Interviewer: The target is a DRTGG domain-containing protein from Eubacteriales Family XIII. Incertae Sedis.

Target sequence: MTLLEINSIIEGKILTKNPDLNLELINAFSSDVISHIVTYASDKSILITAVYNPQILKTAEMKGVQCVILIGIYEPEPSLITLANSLGITLLRSTFSMYVTCGKLYSRGLQGAF

Starting minibinder: SSREERILEEMAETLDTIITILIRLYKKVKNSGYENDPLYRKAKKFLEPVLASLFELAQEVDERLERVRRAQ

Predicted starting complex, target first:
Amino acid sequence: MTLLEINSIIEGKILTKNPDLNLELINAFSSDVISHIVTYASDKSILITAVYNPQILKTAEMKGVQCVILIGIYEPEPSLITLANSLGITLLRSTFSMYVTCGKLYSRGLQGAF
Amino acid sequence: SSREERILEEMAETLDTIITILIRLYKKVKNSGYENDPLYRKAKKFLEPVLASLFELAQEVDERLERVRRAQ
Repeated sequence: MTLLEINSIIEGKILTKNPDLNLELINAFSSDVISHIVTYASDKSILITAVYNPQILKTAEMKGVQCVILIGIYEPEPSLITLANSLGITLLRSTFSMYVTCGKLYSRGLQGAF
Repeated sequence: SSREERILEEMAETLDTIITILIRLYKKVKNSGYENDPLYRKAKKFLEPVLASLFELAQEVDERLERVRRAQ
């Protein structure tokens, strides 16, 4: 599933510059817990999270995650977007809740990381 | 207090430096092509929980720093 297809499914907003719309992603992992992300996310995973703290992006960088979907009603601080750009991570914002975002992607065939 | 704010700022800066260095090391190990070598497996197994704990500590420091700044 490409980044373009994923963003379309979640009716999302691409927050970072110069996204690779043809980037292939094979699974998703949704969590707000860093130790679980370290354990279960991989470089072809989408990370789906409600955590806007910069440590989530550093965790994503560690695991080679190239795409993060933010959930929630808050606008991320510009510094978070700047960090994502500097790490080469595409940051999306979903218009749906965590459950609906996960459900829409799963129903379209995006597998869980486990 | 302004003293607590300075301490938290120094902690956050130091943690950021440590984390940056350890992510660099982890990526060298992970991307080495030697995933079955005992040294590389040991390094990876060690670094993963260490980095997870450091990220969590840094998150807590960031959150406390925000609270201290708002109280002033």

Designer: Every structure and binding effect here is a computer prediction, not a measurement.

Interviewer: What does Q59→M do in the binder's second helix?

Designer: It is predicted to be beneficial and joins the parent sequence. Glutamine rests against target N53 alone, while methionine also reaches I34 and Q55. Its flexible, nonpolar chain probably suits I34, outweighing a lost hydrogen bond between binder D62 and target Q55.

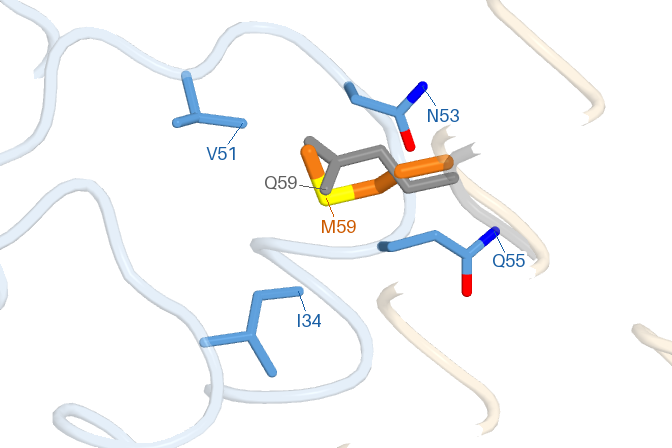
Q59→M, with the old side chain gray, the new one orange, and target I34, V51, N53 and Q55 blue. The close-ups each come from a single predicted structure, whose polar contacts are dashed; some don't hold up in repeat predictions, and the text doesn't count them.

Interviewer: What about F55→R with E56→H, on the same helix?

Designer: That variant scores far below the parent sequence. Binder F55 lies against target I34, K58, T59 and M62, and binder E56 against I34, but the variant cannot be placed reliably. Burying a charge may be the trouble, though neither substitution is isolated.

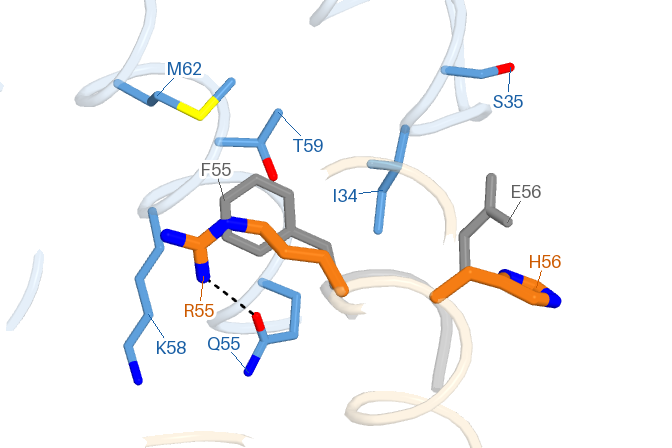
F55→R and E56→H beside target I34, S35, Q55, K58, T59 and M62.

Interviewer: And D16→Q, in the first helix?

Designer: It is predicted to be very damaging. Aspartate's salt bridge with target K58 gives way to hydrogen bonds with Q55 and K58. Binder F55 gains contact with target Q55, but binder I23 loses target K58 and M62. Neutral hydrogen bonds seem a poor replacement for the charge pair.

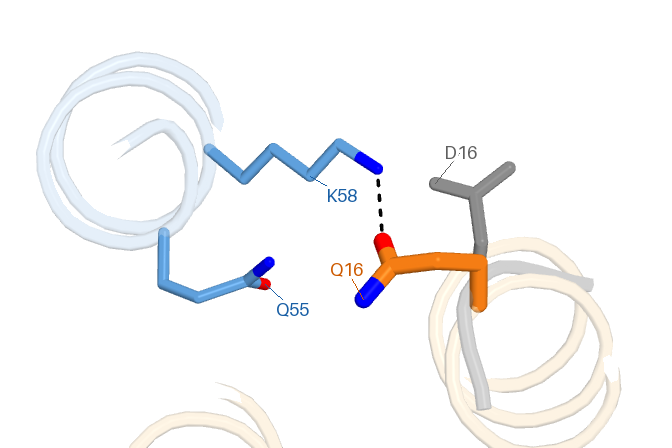
D16→Q beside target Q55 and K58.

Interviewer: How do K30→I and A58→S fare, one on each helix?

Designer: They come out behind in the prediction. Lysine hydrogen-bonds to the backbone of target K63, whereas isoleucine only grazes M62. Serine keeps alanine's contact with target Q55 and adds a hydrogen bond, and binder K27 settles against target E61. Either substitution could carry the cost.

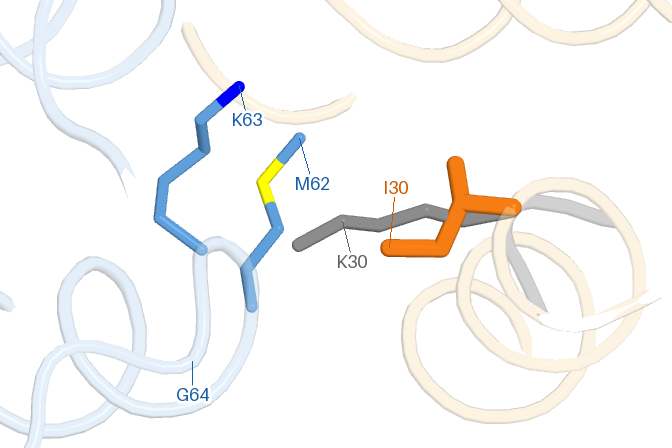
K30→I beside target M62, K63 and G64.

Interviewer: What happens with A52→L, in the second helix?

Designer: It is predicted to be deleterious. Alanine fits against target S35 and V38, while leucine meets I34 and S35. Binder E48 also loses its contact with target V38 and its salt bridge to K63, suggesting that the extra bulk disturbs the local fit.

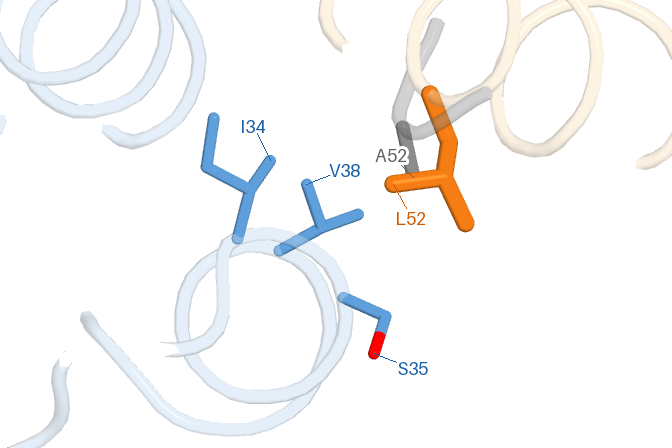
A52→L beside target I34, S35 and V38.

Interviewer: And A58→Y together with M59→N?

Designer: The pair comes out far behind in the prediction. Alanine touches target Q55 and methionine covers I34, N53 and Q55, but no dependable arrangement emerges for their replacements. Crowding by tyrosine, loss of methionine's nonpolar surface, or both could be responsible.

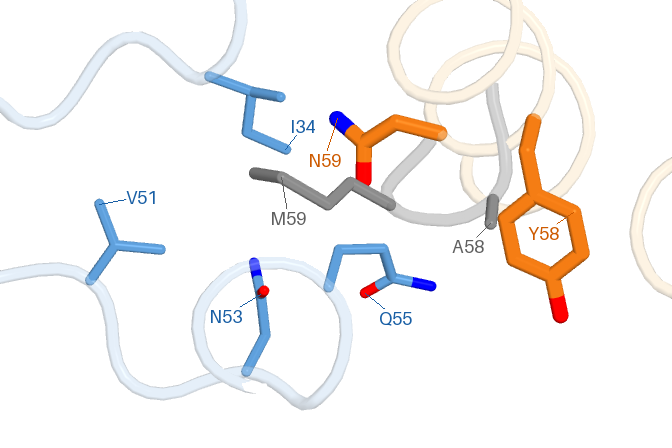
A58→Y and M59→N beside target I34, V51, N53 and Q55.

Interviewer: What does F55→S do?

Designer: It scores below the parent sequence. The ring spans target I34, K58, T59 and M62, while serine reaches only I34, probably leaving a hydrophobic space underfilled. Binder K30 also loses its bond to the target backbone.

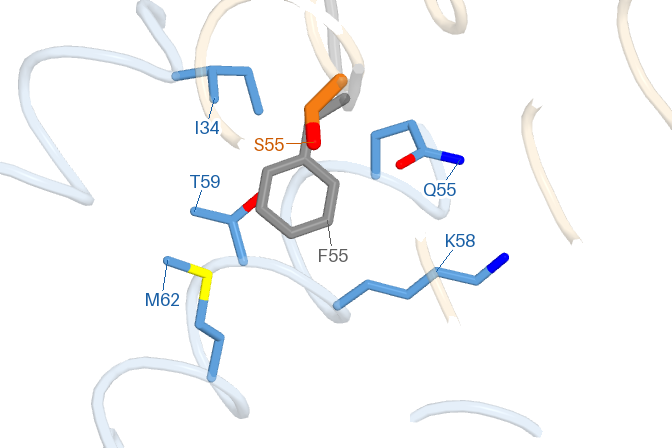
F55→S beside target I34, Q55, K58, T59 and M62.

Interviewer: And F55→N?

Designer: That is predicted to be strongly deleterious. Asparagine touches target I34 and Q55, giving up K58, T59 and M62, and the binder K30 bond goes again. A polar amide is likely costly to bury here.

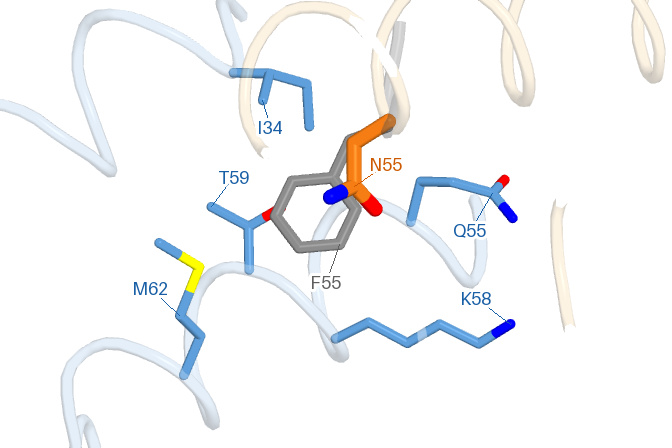
F55→N beside target I34, Q55, K58, T59 and M62.

Interviewer: How about F55→E?

Designer: It scores far below the parent sequence. Glutamate keeps target I34 and T59, even hydrogen-bonding to the threonine, but loses K58 and M62. Binder K30's bond is absent too. The new hydrogen bond probably cannot repay stripping water from a charged group.

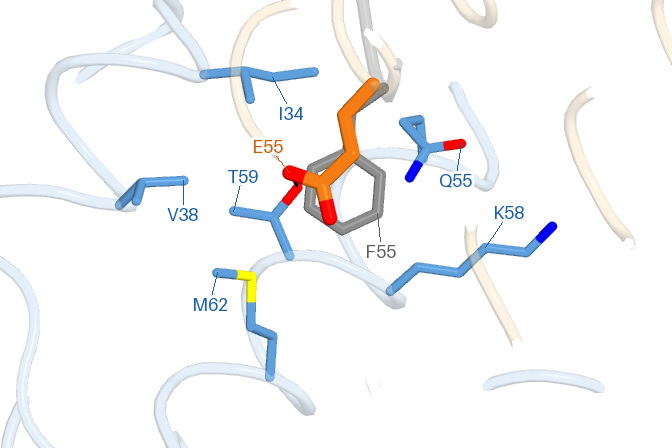
F55→E beside target I34, V38, Q55, K58, T59 and M62.

Interviewer: What about E56→W, next door?

Designer: It is predicted to be damaging. Glutamate leans on target I34, whereas tryptophan finds no lasting contact. Binder F55 gains target V38, but binder K44 comes near target K63. The lost contact and the repulsion between lysines may both contribute.

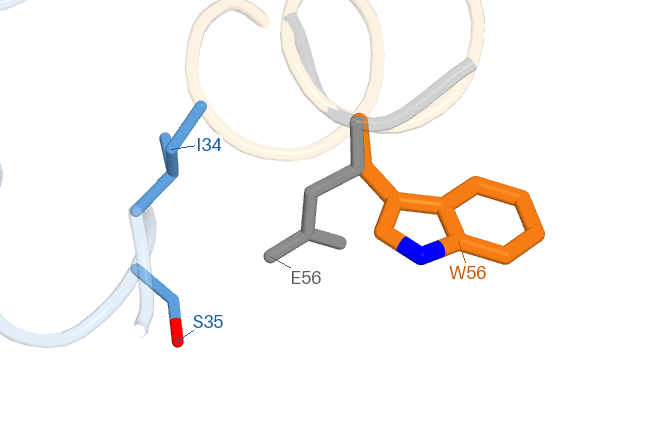
E56→W beside target I34 and S35.

Interviewer: How does E10→R, in the first helix, fare with A52→T?

Designer: Together they are predicted to be advantageous, and both enter the parent sequence. Neither residue at binder position 10 touches the target steadily. Threonine keeps alanine's contact with target S35 but drops V38. Binder D62 regains its hydrogen bond to target Q55, while binder E48 loses its salt bridge to target K63. These mixed changes don't clearly explain the gain, and neither substitution can be credited alone.

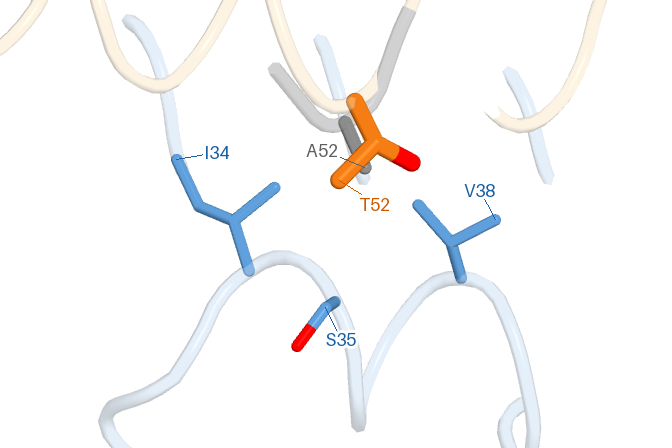
A52→T beside target I34, S35 and V38.

Interviewer: What does F55→L do in that background?

Designer: It comes out ahead in the prediction and is carried forward. Leucine retains target I34 and T59 and trades K58 and M62 for Q55. Given the polar variants, this site seems to need a substantial hydrophobic side chain, though not necessarily a ring.

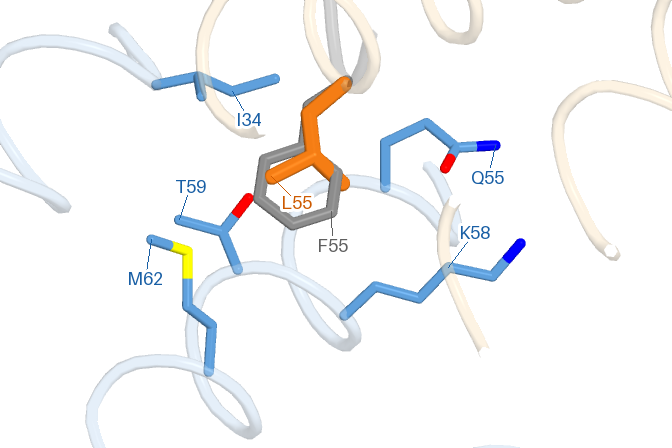
F55→L beside target I34, Q55, K58, T59 and M62.

Interviewer: And E56→N?

Designer: It is predicted to be neutral, so the parent sequence stays. Asparagine rests on target I34 as glutamate does. Target K63 loses its hydrogen bond with binder K30 but gains one with binder Y26, and binder E48 picks up target V38. The charge at binder position 56 looks dispensable.

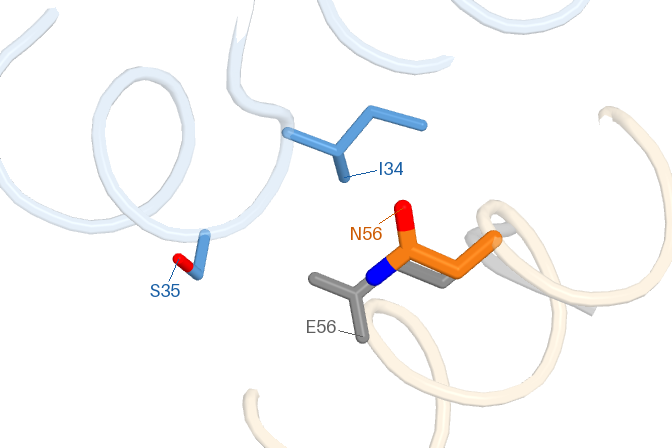
E56→N beside target I34 and S35.

Interviewer: What about E56→M?

Designer: It scores about level with the parent sequence and isn't adopted. Methionine also preserves the contact with target I34. That contact, which tryptophan lacks, may matter more than polarity here.

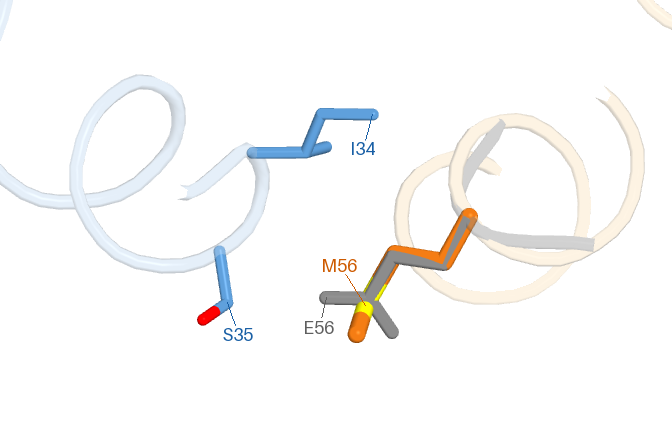
E56→M beside target I34 and S35.

Interviewer: How does A58→K fare?

Designer: This variant comes out behind in the prediction. Lysine touches target Q55 just as alanine does. Binder K27 and E56 add contacts with target E61 and S35 respectively, while binder K30 loses its backbone bond. The contacts give no clear cause, though the added length or charge may be unwelcome.

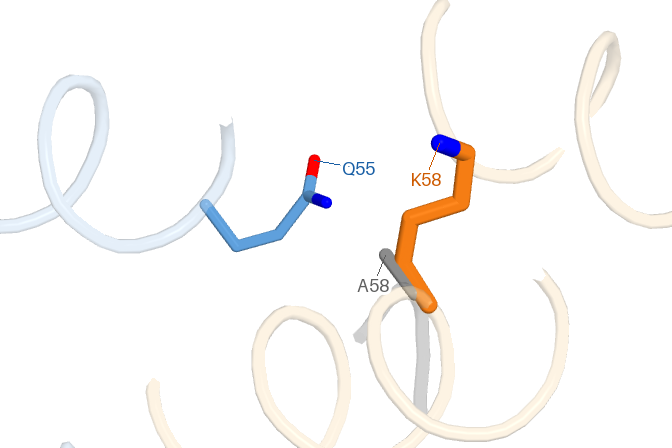
A58→K beside target Q55.

Interviewer: And D62→V, farther along the second helix?

Designer: It is predicted to be deleterious. In the current parent sequence, aspartate hydrogen-bonds to target N53 and Q55. Valine's side chain cannot make those bonds and merely brushes both residues, which probably explains the decline. Binder M59 also loses a contact it now has with target V51.

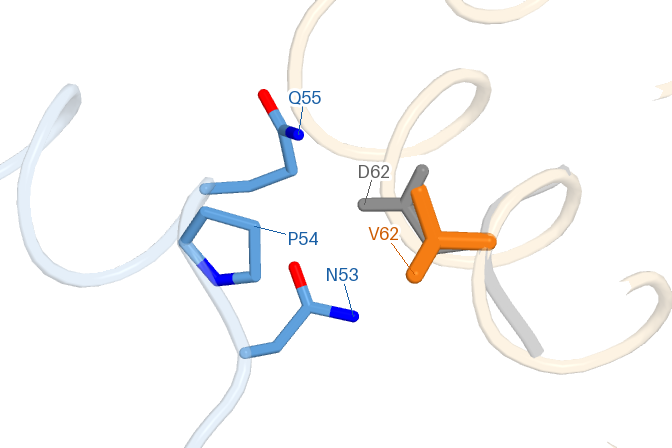
D62→V beside target N53, P54 and Q55.

Interviewer: What happens with T52→V?

Designer: It is predicted to be tolerated, without a gain, so threonine stays. The similarly shaped valine keeps target S35 and adds V38, while binder K30's bond disappears. Threonine's hydroxyl therefore seems unnecessary.

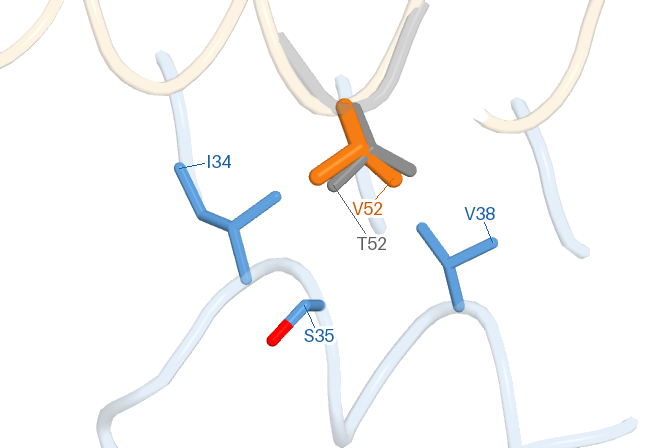
T52→V beside target I34, S35 and V38.

Interviewer: And I7→V, in the first helix?

Designer: It comes out about even in the prediction and is not kept. Neither side chain has a stable contact with the target, so trimming one carbon presumably matters little to the interface.

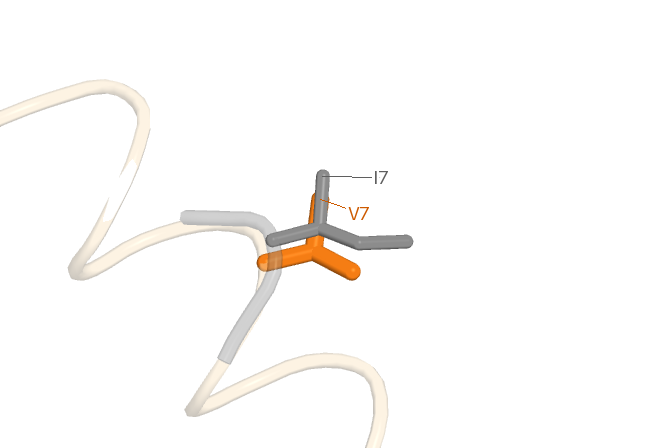
I7→V, with no target residue near enough to be drawn.

Interviewer: What does I23→Y do on that helix?

Designer: It is predicted to be severely damaging. Isoleucine nestles against target K58, E61 and M62. Tyrosine keeps the latter two and hydrogen-bonds to E61, but leaves K58. Binder L55 gains target K58 and binder E56 bonds to target S35, while binder K30 loses its backbone bond and binder M59 loses target V51. Such scattered changes suggest that the large ring shifts how both helices sit.

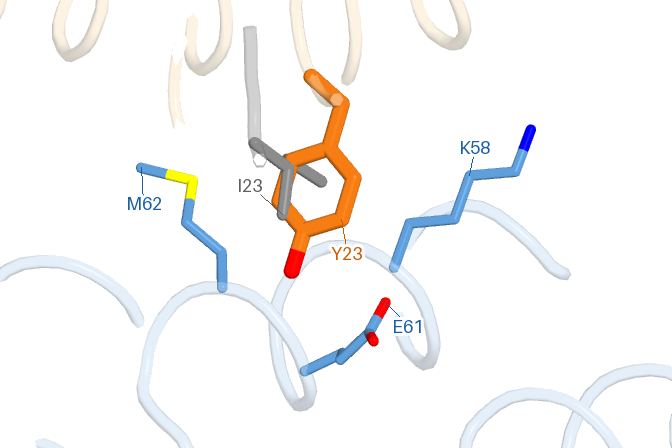
I23→Y beside target K58, E61 and M62.

Interviewer: Which design is best overall?

Designer: The one carrying E10→R, A52→T, F55→L and Q59→M. It scores far above the starting design, and its interface is predicted with confidence.

Final sequence: SSREERILERMAETLDTIITILIRLYKKVKNSGYENDPLYRKAKKFLEPVLTSLLELAMEVDERLERVRRAQ

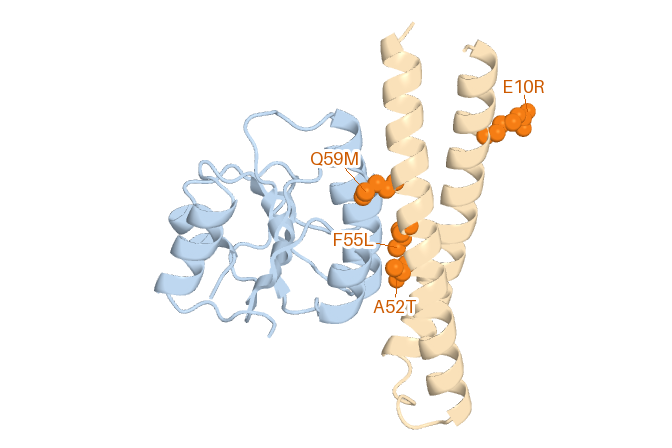
The final complex, with the target pale blue, the binder pale orange and side chains that differ from the start as orange spheres.

Interviewer: What does this target want from a binder?

Designer: The predictions favor a hydrophobic center on the second helix, with binder L55 against target I34, Q55 and T59, and binder M59 across target I34, V51, N53, Q55 and I56. On the first helix, they favor compact I23 against target K58, E61 and M62. They also favor two polar anchors, binder D16 paired with target K58 and binder D62 hydrogen-bonded to target N53 and Q55.

Binder Y26 and L51 cover target M62, and binder K27 pairs with target E61, though no variant tests those positions. Binder K30's bond to target K63 disappears in some neutral variants, so it seems not to be essential. Binder position 52 accepts threonine or valine, position 56 accepts glutamate, asparagine or methionine, and no variant improves on alanine at 58.

The predictions disfavor polar or charged side chains at binder position 55, removing either anchoring aspartate, and bulkier replacements such as tyrosine at 23, leucine at 52, tryptophan at 56 or lysine at 58. An added hydrogen bond does not appear to make up for a poorer hydrophobic fit or a lost salt bridge.